# Editing a minibinder against a bacterial SDR oxidoreductase

A lone tryptophan stands out among the leucines, alanines and valines of this site on a bacterial SDR family NAD(P)-dependent oxidoreductase. All structures and outcomes here come from computation, and none has been measured.

Target sequence: MRRRGRGHVLAVTSMGGLMTVPGMSAYCGSKYALEGILEAVGKEVAGFGIHVTAIEPGSFRTDWAGRSMVRAKRSISDYDQLFDPIRAARQAASGNQLGDPAKAAAAVLTVLDSPEPPAHLVLGSDALRLVTTGRAAVDEDIRTWEELSRSTDFPDGAQIR

Starting binder, 63 residues: DDDDDSLASFYRDPFIFVDRGDEVSIVIVIYIDHAKGRVRVTRLKANRKELEETLKEAIEFVT

Computed backbone of the complex, before any changes:
């Protein structure tokens, strides 16, 4: 009975919600928006004992059943291209689909069992590398331009430091 | 062609709500199709193995 209130919201987003690639602006924009919503909602419901985890997978091999079309005849390693605008970019970079969906599901179960689950679960070594690289570039911009960023305060804003 | 649109319509953006129990969880999967403005909701009672399969399917669809 005391295990009630262990609600967990999972949303499958994408590494494209935490970093961008050329040619995928609309896709990444939609995933970034979802990431923002999930983070905010997670903060709002935390007091109720409800956890929110965004799952950010990289490229995963999938079972083609029900999704195969023209692309299946041209790509044995990735038959998702027809249903996902990012697929065209992934096909051009074929060989990057290293993820195993069964292992991803097991990782999510591990998170569900955790007493302190994360707000973000990045899945796949490709996703880790690309997200880490993209975020480092943002952090570098912030660091490099910090003085200019601080210069826009009213003179009496020093208490924020 | 048409199968392509149908699958994309129903399984594009899954949200999964899990209410954990000792042996059985209540799982709600919400699929949102922005292109067609449709929402599909599936509710199930799942043991651990069924929950794992549900998670795998959601991940496979997005990726």
């Amino acid at each position: 009975m005391r295990r009630r209130g262990r609600g967990h919201v999972l949303a499958v987003t994408s590494m494209g919600g935490l970093m961008t690639v050329p040619g995928m602006s609309a896709y990444c924009g939609s995933k970034y928006a979802l990431e923002g919503i999930l983070e905010a909602v997670g903060k709002e419901v935390a007091g109720f004992g409800i956890h929110v985890t965004a799952i950010e997978p990289g490229s995963f091999r999938t079972d083609w059943a029900g999704r195969s079309m023209v692309r299946a005849k041209r790509s044995i390693s990735d038959y998702d291209q027809l249903f996902d605008p990012i697929r065209a970019a992934r096909q051009a970079a074929s060989g990057n689909q290293l993820g195993d969906p069964a292992k991803a599901a097991a990782a999510v179960l591990t998170v569900l069992d955790s007493p302190e689950p994360p707000a973000h679960l990045v899945l796949g070594s490709d996703a880790l590398r690309l997200v880490t690289t993209g975020r480092a570039a943002v952090d570098e911009d912030i660091r490099t331009w910090e003085e200019l960023s601080r210069s826009t305060d009213f003179p009496d804003g020093a208490q924020i430091r | 062609d048409d199968d392509d649109d149908s699958l994309a319509s129903f399984y594009r953006d899954p949200f999964i709500f899990v209410d954990r129990g000792d042996e059985v969880s209540i799982v709600i999967v919400i699929y949102i199709d922005h292109a067609k403005g449709r929402v599909r909701v599936t509710r199930l009672k799942a043991n651990r193995k069924e929950l794992e399969e549900t998670l795998k399917e959601a991940i496979e669809f997005v990726t």

The binder's first strand pairs with the target strand running from H8 to V12, and its helix lies against the target helix spanning P101 to D113. Every edit is to the binder, and each mutant is built on and compared with the current lead, initially the starting design.

## L7E

Loop residue L7 has no stable contact with the target. What does a negative charge do here?

Prediction: Affinity is essentially unchanged, and the lead stays. E7 also finds no partner, though binder R20 gains a backbone hydrogen bond with target R6.

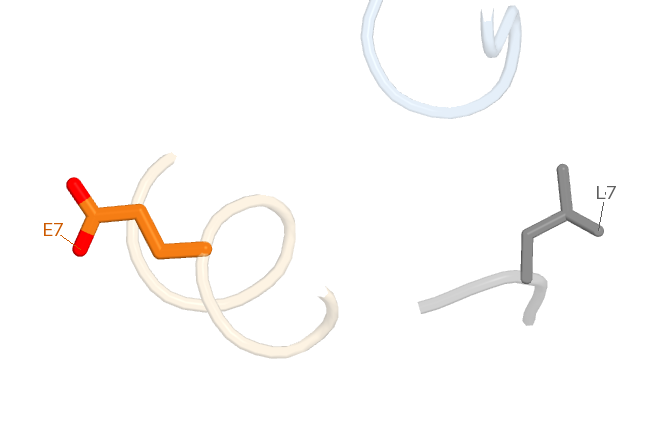
L7E with the old binder overlaid on the new pose, the old side chain gray and the new orange; target residues, blue in these close-ups, are too distant to appear. Here and below, any dashes link polar atoms that lie close in one sampled model; the description keeps to bonds found in a majority of the models.

## F15A and L51F

Strand residue F15 rests on target A11 and L34, and helix residue L51 on target L109. How does shrinking one and enlarging the other fare?

Prediction: The calculation strongly disfavors the pair, which is dropped. No reliable binding arrangement emerges. Lost nonpolar packing, crowding by the new ring, or both could be responsible.

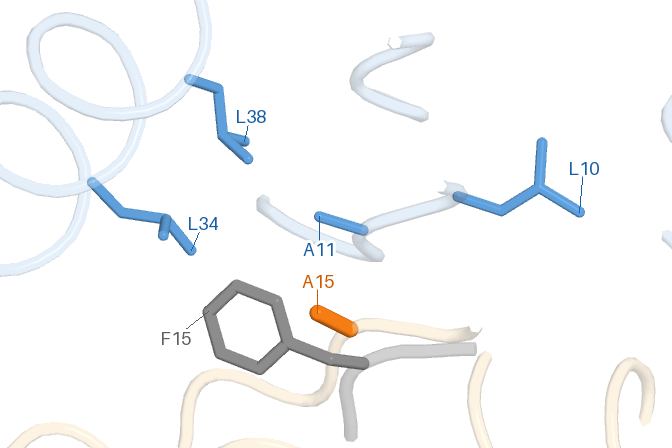
F15A beside target L10, A11, L34 and L38.

## I16T and L55Y

I16 lies against target L10 and shares a backbone hydrogen bond with it, while helix residue L55 meets target A105, V108 and L109. What happens when each gains a hydroxyl?

Prediction: Predicted affinity is much lower, so the lead is kept. The model cannot place this mutant with confidence. Either hydroxyl may be costly to bury, and tyrosine may also be too bulky.

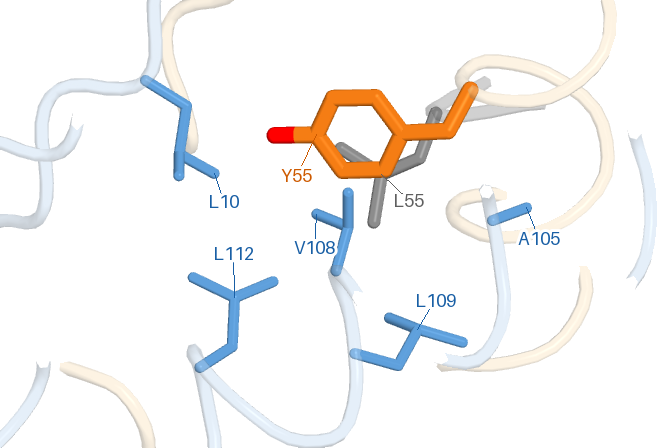
L55Y among target L10, A105, V108, L109 and L112.

## R48K and V62S

On the helix, R48 forms a salt bridge with target D113, and V62 touches target V12. Do lysine and serine change the picture?

Prediction: The score is about level, and neither edit is kept. The binder shifts, K48 has no lasting partner, and S62 still reaches V12. That salt bridge appears dispensable.

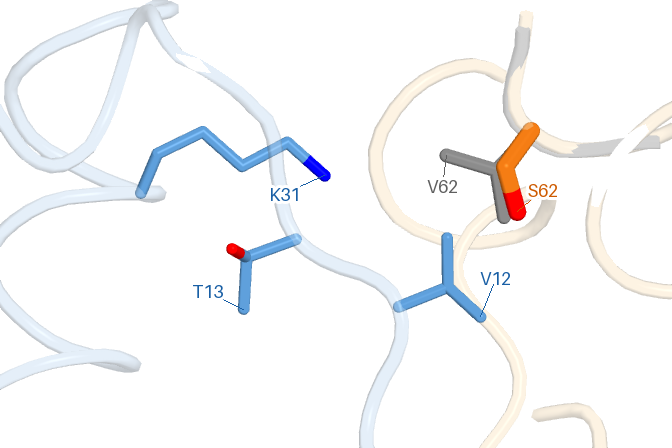
V62S near target V12, T13 and K31.

## K56R

Helix residue K56 leans on target P101 and A102. How does arginine compare?

Prediction: The calculation has no clear preference, and K56 stays. R56 touches the same residues, probably because both side chains offer a long aliphatic stem. Binder Y11 also meets target Y27.

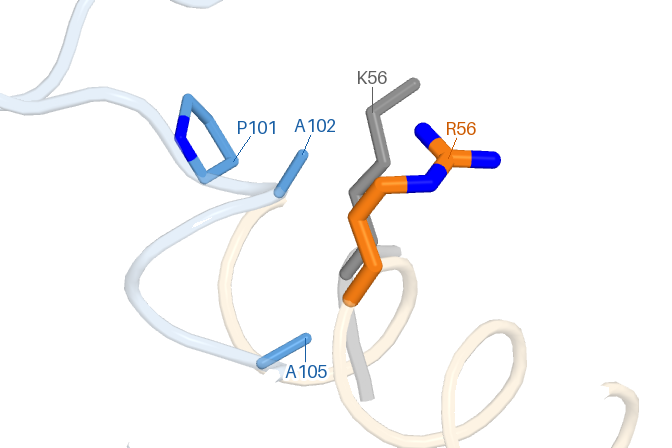
K56R beside target P101, A102 and A105.

## V24E

V24 sits in a loop without a persistent target partner. What follows from making it acidic?

Prediction: Little change is expected, and the lead stands. E24 likewise stays clear of the target, while the backbone of binder R12 gains a hydrogen bond to target K31.

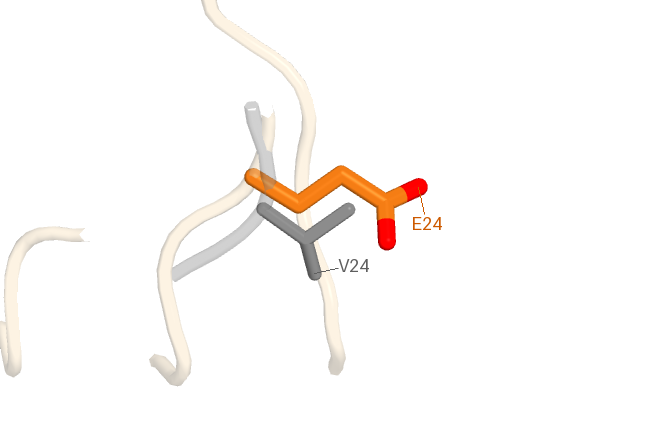
V24E, with no target residue near enough to draw.

## L7Y

L7 still holds nothing on the target. What about an aromatic ring in this loop?

Prediction: The mutant roughly ties with the lead and is set aside. Y7 only grazes target A72 and R87, presumably too lightly to matter.

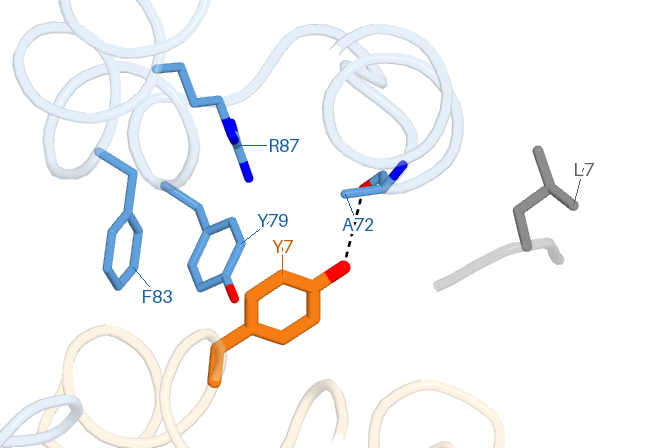
L7Y near target A72, Y79, F83 and R87, with the old binder overlaid on the new pose.

## I16V and E52V

I16 pairs with and covers target L10, and helix residue E52 lies against target L109. What does valine at both positions do?

Prediction: The pair is expected to hurt and is not kept. Its placement is uncertain. V16 may cover L10 less fully, or V52, a poor helix former, may unsettle the helix.

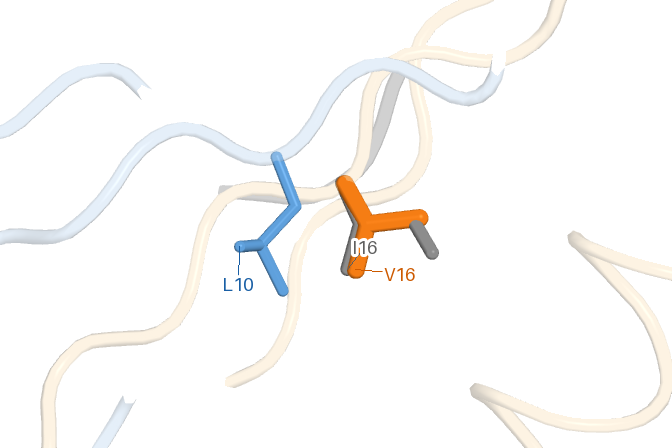
I16V beside target L10.

## L51S

L51 contacts target L109 from the binder helix. How does a small polar side chain fare?

Prediction: This mutant is inferior by the score, so L51 remains. No dependable complex is modelled, but the edit stands alone and so accounts for the loss. Serine probably leaves L109 without a nonpolar partner.

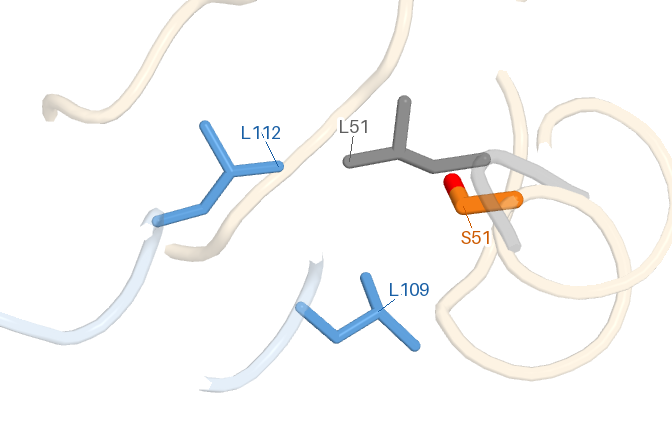
L51S near target L109 and L112.

## D1E and I16W

Terminal D1 has no regular target partner, whereas I16 sits against target L10. What comes of enlarging both?

Prediction: The pair is expected to hurt badly and is discarded. The model settles on no trustworthy arrangement. Crowding by tryptophan is the likelier cause, though neither edit is tested alone.

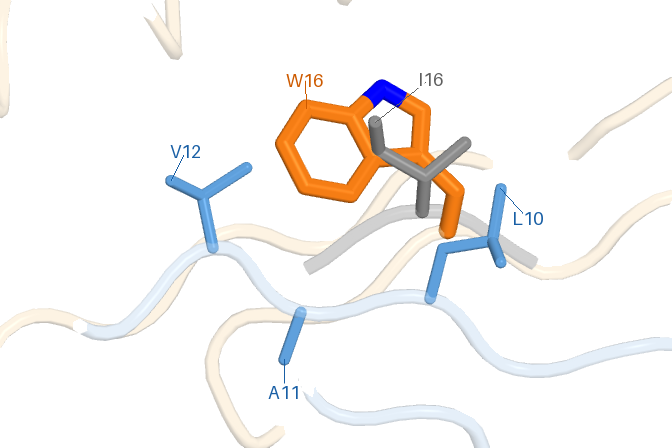
I16W beside target L10, A11 and V12.

## D13T and L55I

Strand residue D13 makes a salt bridge with target K31, and L55 meets target A105, V108 and L109. What do two beta-branched replacements do?

Prediction: Predicted affinity is higher, and this mutant becomes the current lead. The binder shifts, T13 rests on target L34, and I55 adds target L10 to leucine's partners. Binder R48 also reaches target L109, and binder R20 bonds with the backbone of target R6. Better nonpolar packing may outweigh the lost salt bridge, but the credit cannot be divided.

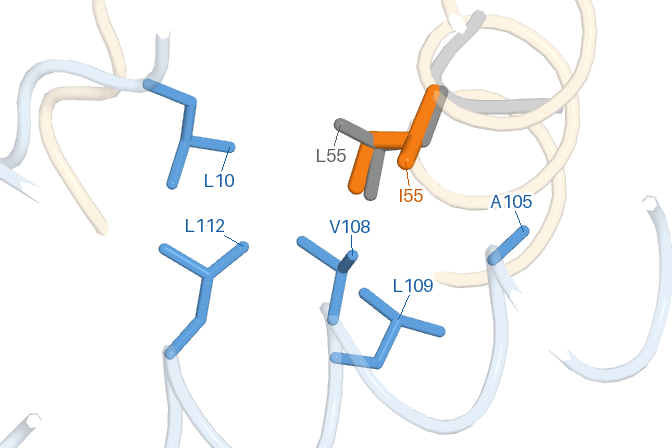
L55I among target L10, A105, V108, L109 and L112.

## R20K and I55K

Strand residue R20 hydrogen-bonds to the backbones of target R6 and L112 and leans on L112. I55 nestles among target L10, A105, V108 and L109. How does lysine serve at both?

Prediction: The mutant is far inferior by the score, and the lead holds. No credible docking results. Burying a charge at position 55 is a plausible cause, although R20K may contribute.

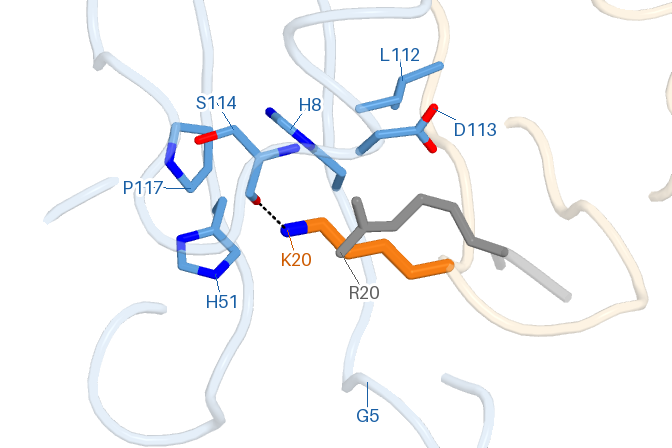
R20K near target H8, L112, D113 and S114.

## P14V and T63Q

Strand residue P14 contacts target V12 through packing and a backbone hydrogen bond, while terminal T63 touches target P57 and F60. What do valine and glutamine change?

Prediction: The calculation favors the pair, making it the current lead. The binder shifts, with V14 keeping proline's contacts. Q63 hydrogen-bonds to the backbones of target G58 and F60, rests on F60 and T62, and bonds to target R90 through its own backbone. Binder F10 meets target M24, while binder I55 leaves L10. Valine's preference for strands, glutamine's reach, or both may explain the gain.

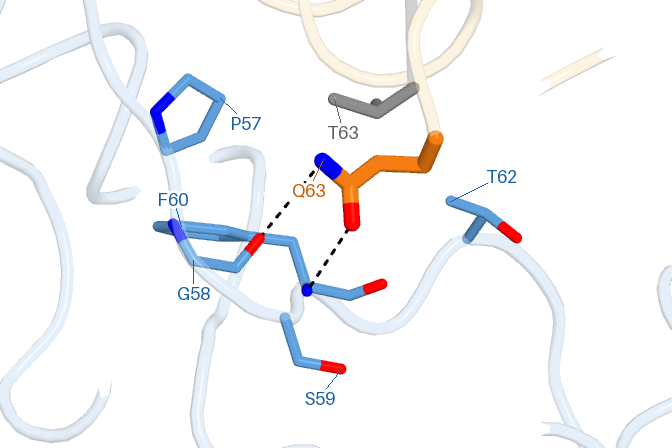
T63Q beside target P57, G58, S59, F60 and T62.

## Y11N

In the current lead, loop residue Y11 lies against target Y27. What happens when a small amide replaces the ring?

Prediction: The edit is expected to help and joins the lead. N11 still touches Y27 and adds hydrogen bonds to target S30 and K31, the likely source of the gain. Binder T13 also bonds to K31, and binder D3 forms a salt bridge with target R71, while binder F10 leaves M24.

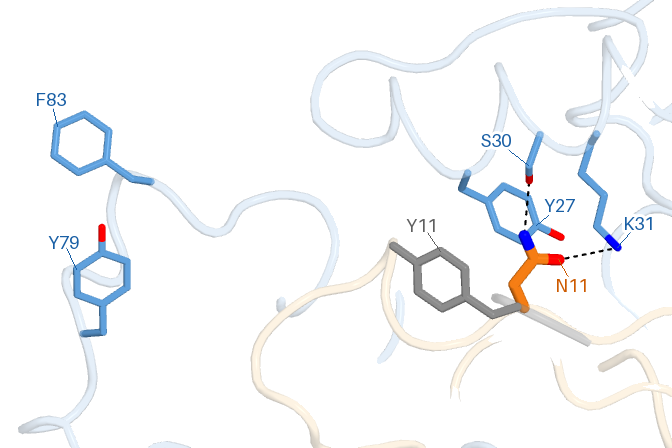
Y11N near target Y27, S30, K31, Y79 and F83.

## L7I

L7 now rests on target M24. Does moving its branch point matter?

Prediction: Predicted affinity is similar, and L7 stays. I7 just brushes target A26, and binder D3 loses its salt bridge to R71, suggesting that these loop contacts count for little.

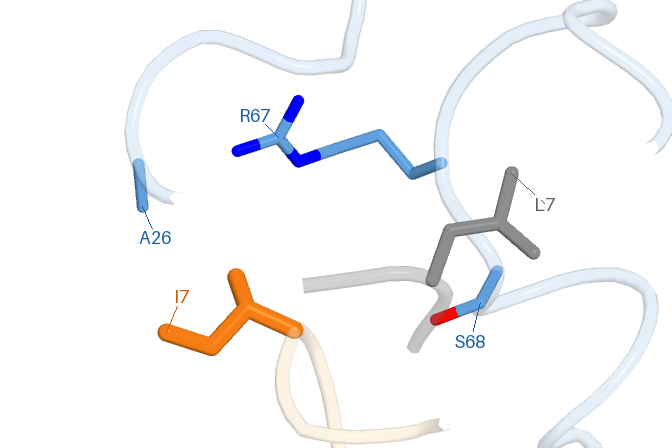
L7I near target A26, R67 and S68, with the old binder overlaid on the new pose.

## R12A

Strand residue R12 hydrogen-bonds to target K31 through its backbone. What if the side chain is trimmed?

Prediction: The edit is neutral by the score and is not adopted. A12 keeps the bond, which needs no particular side chain. Binder D3 again parts from target R71.

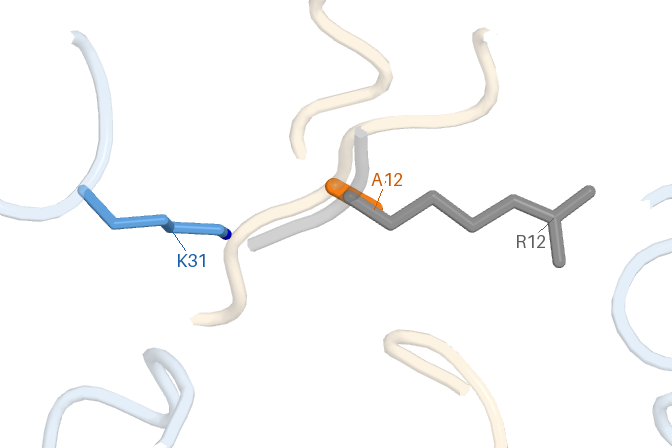
R12A beside target K31.

## L7V and R20L

L7 touches target M24. R20 bonds to the backbones of target R6 and L112 and forms a salt bridge with target D113. How do valine and leucine fare?

Prediction: The calculation rates both designs about equally, so the lead stays. V7 skims target R87, and L20 trades the polar bonds for packing against L112, perhaps an even exchange. Binder L51 loses L112, and binder D3 loses R71.

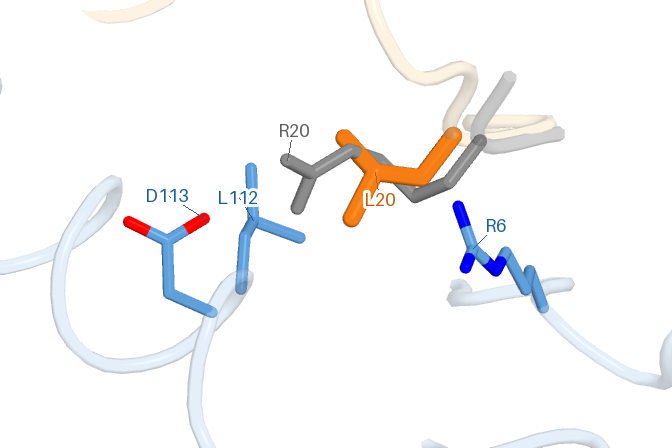
R20L near target R6, L112 and D113.

## A8M

Loop residue A8 makes no sustained target contact. What does a longer nonpolar side chain do?

Prediction: No appreciable effect is expected, and A8 remains. M8 reaches target A26 and Y27 while binder D3 loses R71, so new packing alone does not ensure a predicted gain.

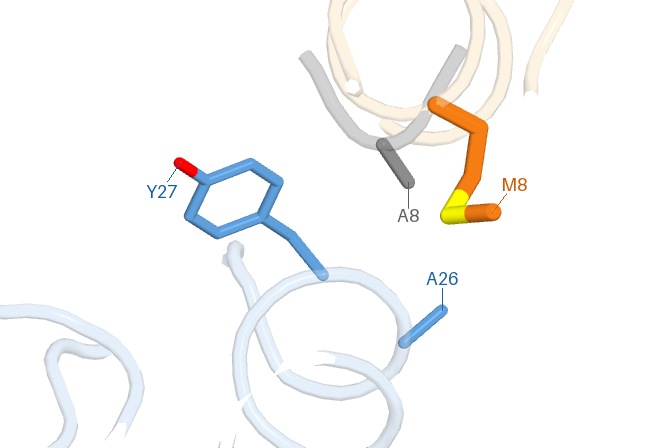
A8M beside target A26 and Y27, with the old binder overlaid on the new pose.

## N11F

N11 touches target Y27 and hydrogen-bonds to target S30 and K31. How does phenylalanine compare?

Prediction: The calculation disfavors it, and N11 stays. F11 finds no stable partner, binder T13 loses its bond to K31, and binder D3 loses R71. Binder I59 replaces V14 in packing against target V12. Since asparagine also outperforms tyrosine, this spot probably suits a compact hydrogen-bonding group.

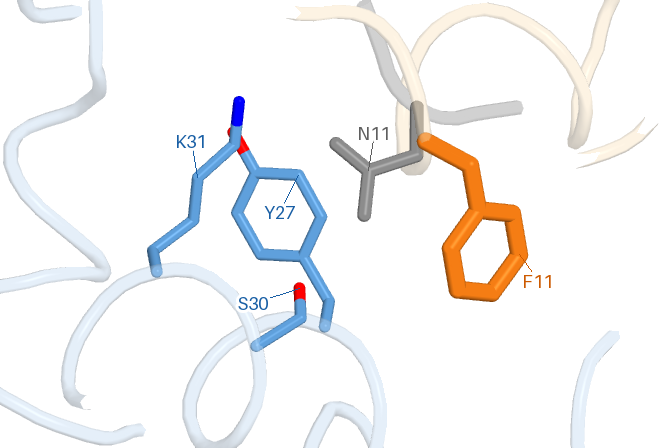
N11F near target Y27, S30 and K31.

## What this target wants from a binder

The best design carries Y11N, D13T, P14V, L55I and T63Q. It is far superior to the start by the score, and its interface is modelled with confidence.

Final sequence: DDDDDSLASFNRTVFIFVDRGDEVSIVIVIYIDHAKGRVRVTRLKANRKELEETIKEAIEFVQ

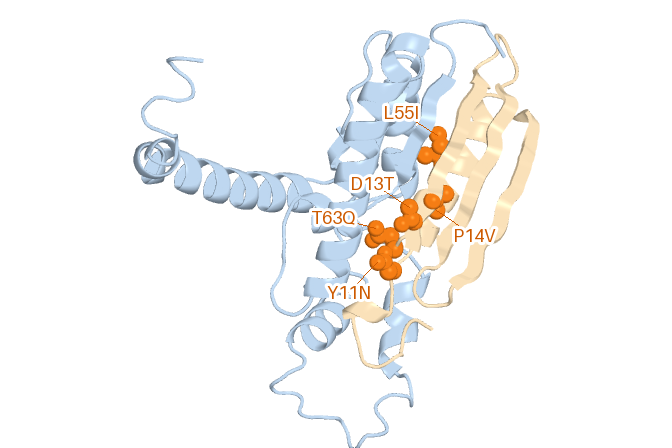
The final complex, with the target pale blue, the binder pale orange and side chains that differ from the start as orange spheres.

The predictions favor a binder strand whose V14, I16 and V18 pair with target V12, L10 and H8, with F15 covering target A11 and L34. On the binder helix, they favor medium aliphatic side chains, L51 and I55, against the nonpolar surface around target L109. At the edges they prefer hydrogen-bonding residues: N11 and T13 by target K31, and Q63 along the loop at target G58 and F60. Only position 11's benefit is isolated.

The calculation disfavors serine at binder position 51 and aromatic rings at 11. Shrinking F15, replacing I16 or E52, and putting a ring at 51 or a ring or charge at 55 also look risky, though each appears only in paired edits. The changes at binder positions 7, 8, 12, 24, 48, 56 and 62 leave predicted affinity about the same, and the salt bridges to target R71 and D113 appear optional.